Side-chain changes in a minibinder directed at an Intrasporangiaceae peroxiredoxin

The target was a peroxiredoxin family protein from Intrasporangiaceae.

Target sequence: MLPNGSPFPQLSLPTPGGDELVLPAATQGGYAVVLVYRGAWCPYCVGQLRSFATRHDLLMAENITTVALSADSRATARQTVQDLHIPFAVGCEADVPKVAKALECYTDPDMTFFQSSGFVLDTDGNIMLSLYSSGPIGRLGPADVSGFVNRRRDKNGATAS

Starting binder sequence: GIVLYYPEDVEIYVRLYDTGDGQYEVKVLGDDGYPYDFDFIDEEDLEKTFDSYEEADEFAEEIFEKYGLKDLVKIQLA

Predicted structure:
Amino acid sequence: MLPNGSPFPQLSLPTPGGDELVLPAATQGGYAVVLVYRGAWCPYCVGQLRSFATRHDLLMAENITTVALSADSRATARQTVQDLHIPFAVGCEADVPKVAKALECYTDPDMTFFQSSGFVLDTDGNIMLSLYSSGPIGRLGPADVSGFVNRRRDKNGATAS
Amino acid sequence: GIVLYYPEDVEIYVRLYDTGDGQYEVKVLGDDGYPYDFDFIDEEDLEKTFDSYEEADEFAEEIFEKYGLKDLVKIQLA
């Protein structure tokens, strides 16, 4: 598992819209949640993405940006974004062996998809919370992320307390 | 055992929780996040706390395999 307080690894992934998702840079200046999901075929993943899409405006009001990524094809990721009305960036076509090694995520035995993982990043892109799942159940929810960040929030740094 | 206290179709996972204070909790949970008293799981395997990540990790992996649980989940806080 990646060390707490360490910087999130630099990753670059395509998105369905043609823009590149570059992490952790894409979330600079705010808190972030990074959702590593199994694929559009997983109903737990669809439920998670839908919940974050539904809560997106509330999370953004709390200075929390959502991003997600998977090994899904660009076409599959585009369909997922359209079907769920996802308002946040979704990285696709991830190189599972390379990205899973960098993030230390579980995968299927053949390394064709990630098992679920989630990361909460501070405003500098350092890991505040990580969740690693070996299967379909364990995953972050938007209320978990909101509650965690709000307990830790310090907009002005240490001198503001 | 008492089946009436948990749904018959609940999926079951084991969670290793690194609290960040030098303690590691291993706990068996339903997929709704509730720590049911599952009849088919030995009471001593439902929850245990460790001072060592390696011991907690070894125990969590053992419980995951011993009961054929759906998922092994590991959580760390900064």

All structures and binding effects described here were computed, and none was measured.

(1) The first candidate changed binder alanine 78 to glutamine. Ala78 lay against target Asn4 and Met128, its backbone hydrogen-bonding to Met128 and Arg152. Relative to the template (the best design so far, here the starting one), the change left the predicted association essentially unaltered and was not retained. Glutamine kept the same contacts, suggesting that this terminal residue contributed mainly through its backbone.

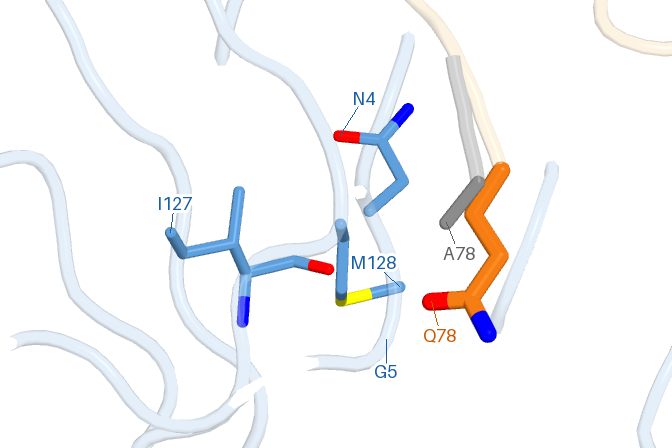
Alanine 78 to glutamine near target Asn4 and Met128, with the old side chain gray, the new one orange and target residues blue. Dashes in these pictures mark polar contacts in a single prediction; the text follows the consensus of the predictions, so the two can differ.

(2) Binder aspartate 71 was changed to glutamate, and alanine 78 to arginine. Asp71, on the binder's last strand, hydrogen-bonded to target Ser133, Ser134 and the backbone of the loop running to Gly138. Together, the changes impaired predicted binding and were discarded. Glu71 made only some of those bonds, Arg78 no longer packed against target Met128, and binder Lys70 lost the loop. The longer acid may have fitted poorly, although arginine could share the blame.

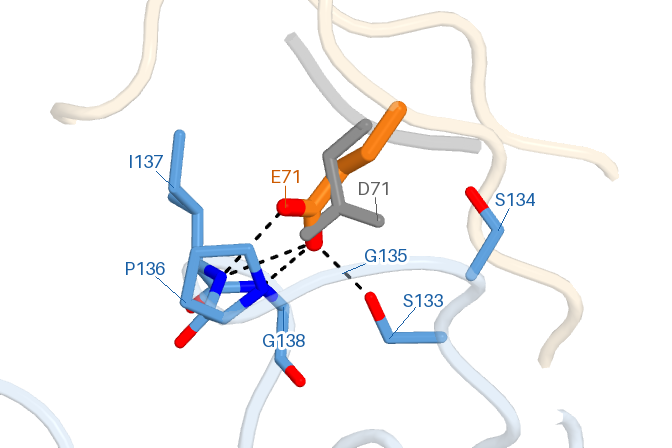
Aspartate 71 to glutamate beside target Ser133 to Gly138.

(3) Binder aspartate 71, with the same network of loop bonds, was next changed to serine. This candidate was predicted to be the stronger binder and became the template. Ser71 packed against target Gly135 and Ile137 and bonded to the Ile137 backbone, while binder Glu11 gained a hydrogen bond to target Tyr44. Fewer bonds at position 71 thus accompanied a better result, perhaps because a small neutral hydroxyl costs less to bury than a carboxylate.

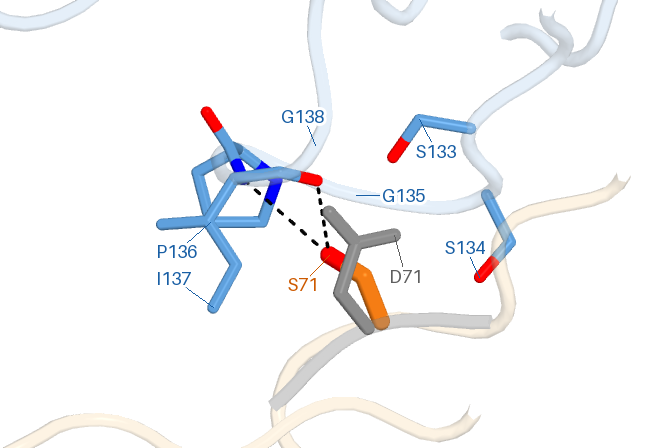
Aspartate 71 to serine beside target Ser133 to Gly138.

(4) Binder isoleucine 12, on the first strand and only grazing target Ile137, was changed to valine. Predicted recognition was about equal to that of the template, which was kept. Valine was similarly peripheral, so the missing methyl group probably mattered little.

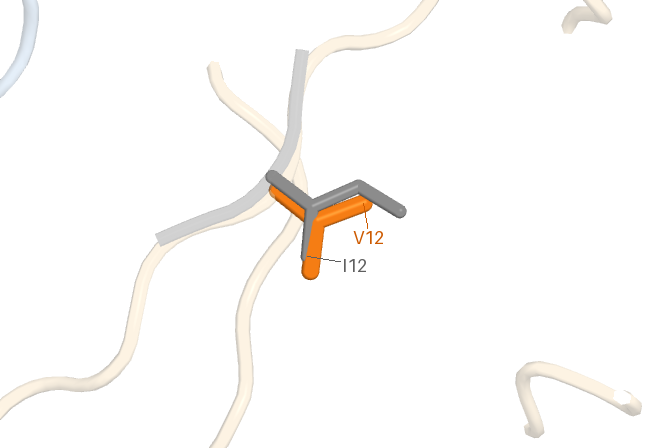
Isoleucine 12 to valine, with no target residue near enough to be drawn.

(5) Binder leucine 72 was changed to tyrosine, and isoleucine 75 to leucine. Leu72 bonded through its backbone to target Ser134, and Ile75 rested on target Leu131. The pair strengthened the predicted association and was carried forward. Tyr72 preserved the backbone bonds, while Leu75 reached both Leu129 and Leu131 of the target. Binder Tyr13 and Val73 gained contact with target Gly138, although binder Lys74 lost a bond to target Tyr106. Fuller coverage of the hydrophobic strand is a plausible explanation, but neither change was tested alone.

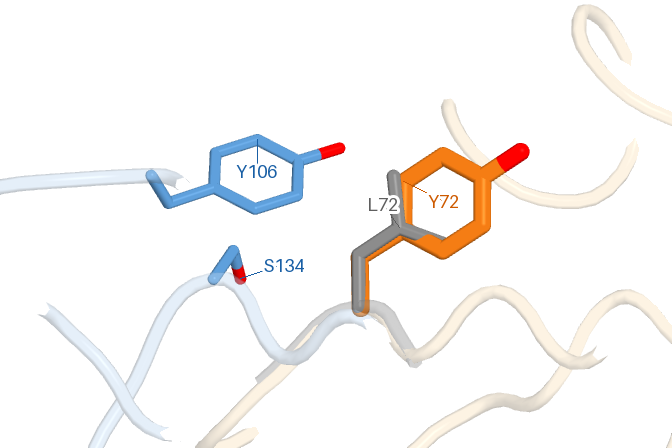
Leucine 72 to tyrosine near target Tyr106 and Ser134.

(6) Binder isoleucine 63 was changed to valine, and glutamine 76 to serine. Ile63, in the helix, had no lasting target contact, whereas Gln76 touched target Asn4 and paired its backbone with Ser130. The changes improved predicted binding, and both entered the template. Ser76 kept the pairing and bonded to target Asn4 through its side chain, and binder Glu11 now packed against target Tyr44. A short polar residue may suit the space beside Asn4, though Val63, still away from the target, could have helped indirectly.

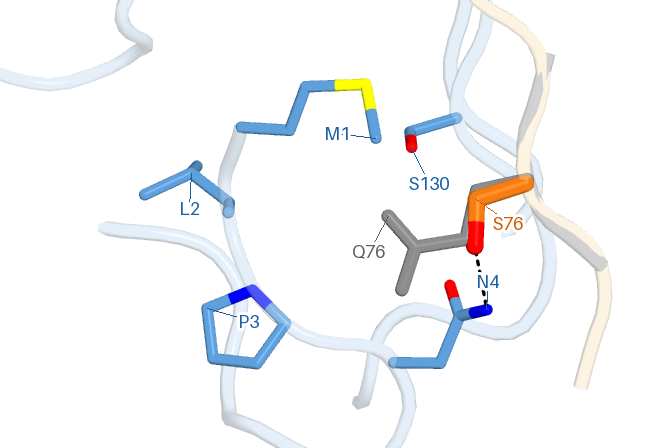
Glutamine 76 to serine near target Met1, Asn4 and Ser130.

(7) Binder glutamate 11 was changed to aspartate, and tyrosine 34 to glutamate. Both lay in loops, Glu11 bonding to and packing against target Tyr44, and Tyr34 making no steady contact. This candidate was the weaker binder in the prediction and was set aside. Asp11 retained Tyr44 and also touched target Ile137, while Glu34 stayed clear of the target, so the contacts did not explain the decline.

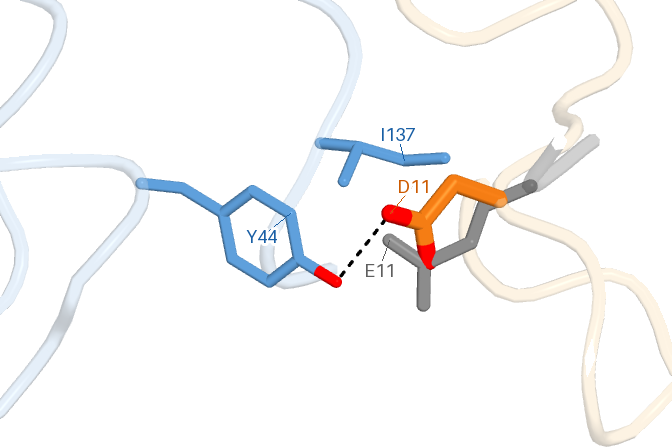
Glutamate 11 to aspartate near target Tyr44 and Ile137.

(8) Binder lysine 70 was changed to arginine, and leucine 75 to histidine. Lys70 lay against target Pro136 and Ile137, and Leu75 against Leu129 and Leu131. Predicted recognition was far poorer than in the template, and both changes were dropped. Arg70 lost Pro136, and binder Glu11 stopped packing against target Tyr44. His75 still met both leucines, but placing a polar ring on that hydrophobic surface may have been costly, whatever arginine contributed.

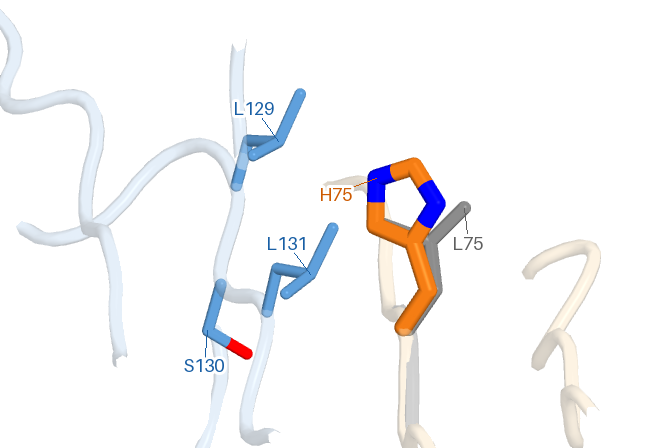
Leucine 75 to histidine near target Leu129, Ser130 and Leu131.

(9) Binder tyrosine 34, which lacked a steady target contact, was changed to glutamate on its own. The predicted association was essentially unaltered, and the template stood. Glu34 also remained outside the interface. This implicated Asp11 in the decline of candidate 7, possibly because the shorter acid met target Tyr44 with less favorable geometry.

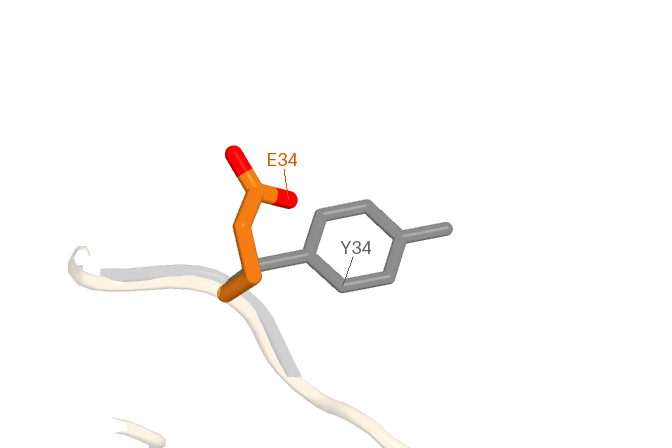
Tyrosine 34 to glutamate, with no target residue close enough to be shown.

(10) Binder serine 71 was changed to methionine, and leucine 77 to valine. In this template Ser71 bonded to target Ser133 and the Ile137 backbone, while Leu77 packed against Leu129 and Phe148. The changes severely impaired predicted binding and were not kept. Met71 lay along the target loop without either hydrogen bond, binder Glu11 lost target Tyr44, and binder Tyr13 lost target Ile137. Val77 kept its partners. A bulky residue at 71 may have displaced its neighbors, though the smaller valine may also have packed less well.

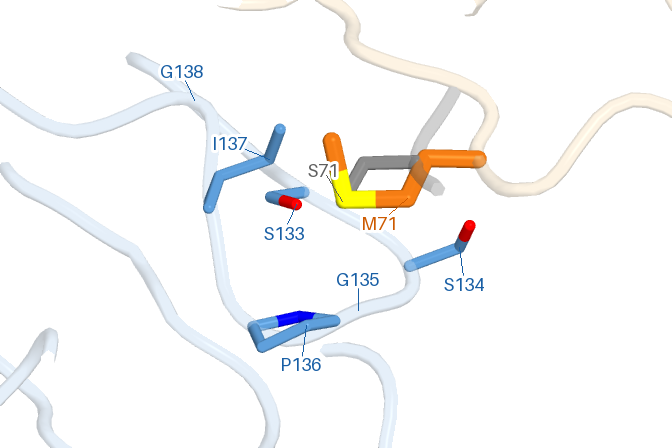
Serine 71 to methionine beside target Ser133 to Gly138.

(11) Binder glycine 30, on the second strand and without a persistent target contact, was changed to aspartate. The candidate was predicted to bind more weakly and was discarded. Asp30 made no steady contact either, so the cause may have lain within the binder, where a side chain could strain a site suited to glycine.

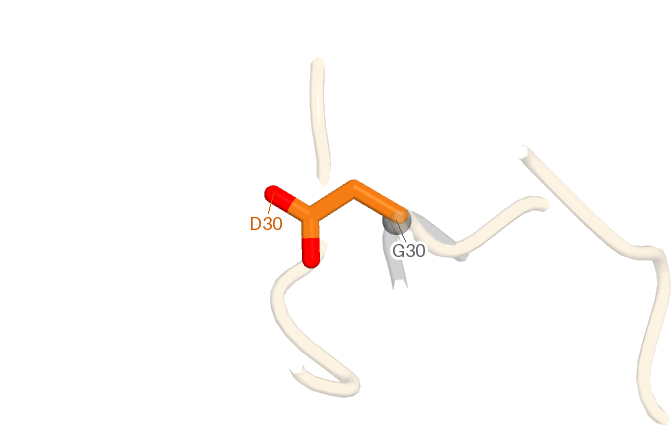
Glycine 30 to aspartate, with no target residue within drawing range.

(12) Binder aspartate 31 was changed to tryptophan, and serine 76 to aspartate. Asp31 touched target Ile137, and Ser76 bonded to Asn4 and Ser130. Predicted recognition was much poorer, and the template was retained. The complex could not be modelled reliably, leaving the new contacts unknown. Either bulk near the target loop or charge at the paired strand might have been responsible.

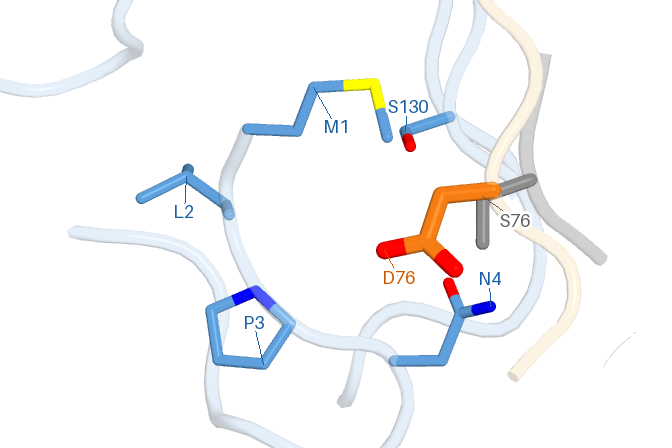
Serine 76 to aspartate, laid onto the template's pose, near target Met1, Asn4 and Ser130.

(13) Binder lysine 70, which lay on target Pro136 and Ile137, was changed to methionine, and serine 76, bonded to Asn4 and Ser130, to asparagine. The pair weakened the predicted association and was not adopted. Met70 added contact with target Tyr44. Asn76 touched target Met1 and gained a side-chain bond to Ser130, but bonded to Asn4 through its backbone instead. Losing the lysine's charge or the serine's bond may have outweighed these additions.

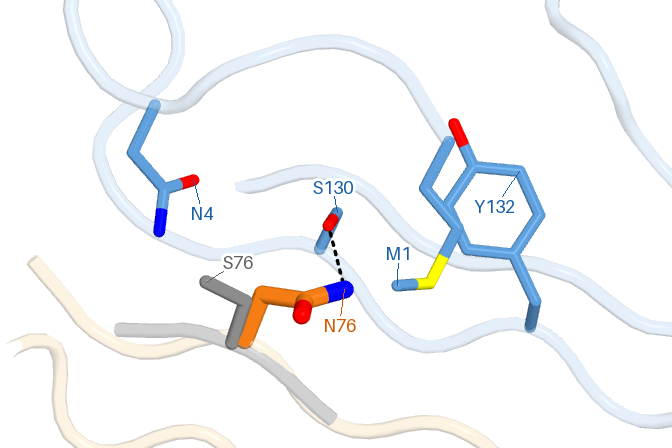
Serine 76 to asparagine near target Met1, Asn4, Ser130 and Tyr132.

(14) Binder lysine 70, on the target loop, was again changed to methionine, now with serine 76, the backbone partner of target Ser130, changed to proline. The changes greatly impaired predicted binding and were dropped. No dependable binding arrangement emerged. Since Met70 had allowed one in candidate 13, proline was the likelier cause, as it lacks the amide hydrogen used in strand pairing.

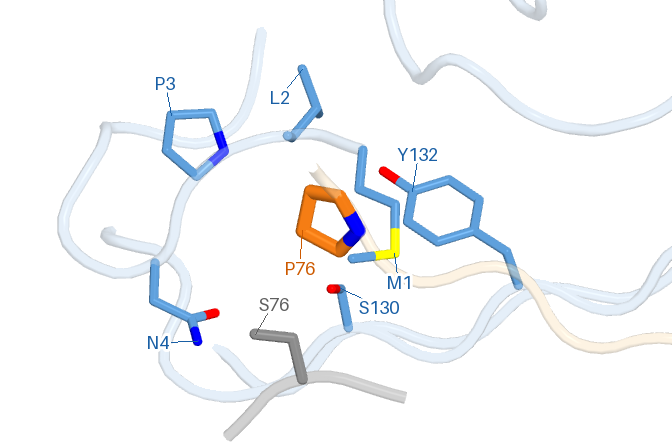
Serine 76 to proline, laid onto the template's pose, near target Asn4, Ser130 and Tyr132.

(15) Binder glutamate 11, which bonded to and packed against target Tyr44, was changed to tyrosine. This candidate was by far the weaker binder in the prediction and was set aside. Tyr11 kept the packing but lost the hydrogen bond. Together with the aspartate result, this suggested that both the carboxylate and its reach mattered.

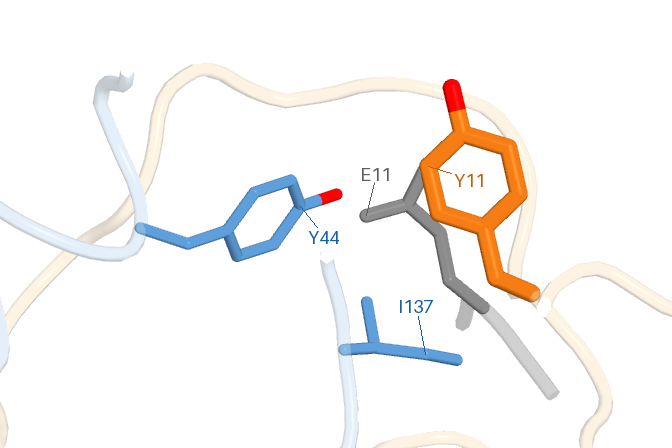
Glutamate 11 to tyrosine near target Tyr44 and Ile137.

(16) Binder valine 73 was changed to threonine, and lysine 74 to valine. Val73 packed against target Leu131, Ser133 and Gly138, while Lys74 touched Met1 and paired its backbone with Tyr132. Predicted recognition was far poorer than in the template, which was kept. The binder could not be placed with confidence. A hydroxyl facing Leu131 or the loss of lysine's long side chain could each have undermined the strand's fit.

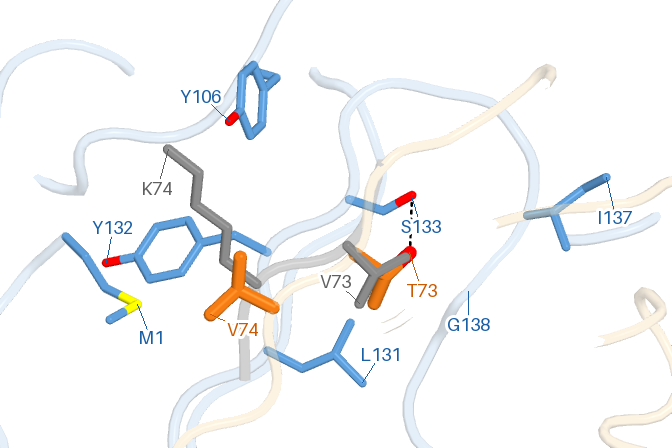
Valine 73 to threonine and lysine 74 to valine near target Met1, Leu131, Tyr132, Ser133 and Gly138.

The best design was candidate 6, which carried Val63, Ser71, Tyr72, Leu75 and Ser76. Its interface was modelled with confidence, and it was predicted to bind far better than the starting design.

Final binder sequence: GIVLYYPEDVEIYVRLYDTGDGQYEVKVLGDDGYPYDFDFIDEEDLEKTFDSYEEADEFAEEVFEKYGLKSYVKLSLA

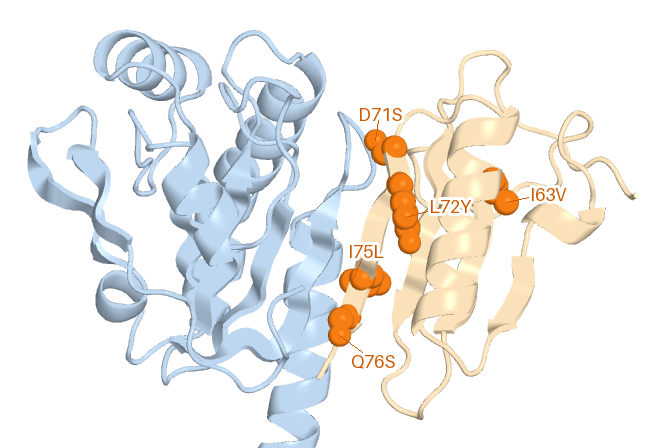
The final complex, with the target pale blue, the binder pale orange and the side chains that differ from the start as orange spheres.

Overall, the predictions favored a binder that extended the target's sheet, with the backbones of binder residues 72, 74, 76 and 78 pairing with target Ser134, Tyr132, Ser130 and Met128. Between these, hydrophobic binder residues Val73, Leu75 and Leu77 covered target Leu131, Leu129 and Phe148. Small hydroxyl side chains were favored at binder position 71, against the target loop, and at 76, beside target Asn4, although only Ser71 was tested alone. Binder Tyr13, Asp31 and Lys70 surrounded target Ile137, and glutamate was preferred at binder position 11, facing target Tyr44.

The predictions argued against replacing binder Glu11 or Gly30. On the less certain evidence of paired changes, they also disfavored long side chains at binder position 71, polar ones at 73 or 75, replacement of Lys70, and aspartate, asparagine or especially proline at 76. Binder positions 12, 34 and 78 tolerated the single changes tried, without predicted gain.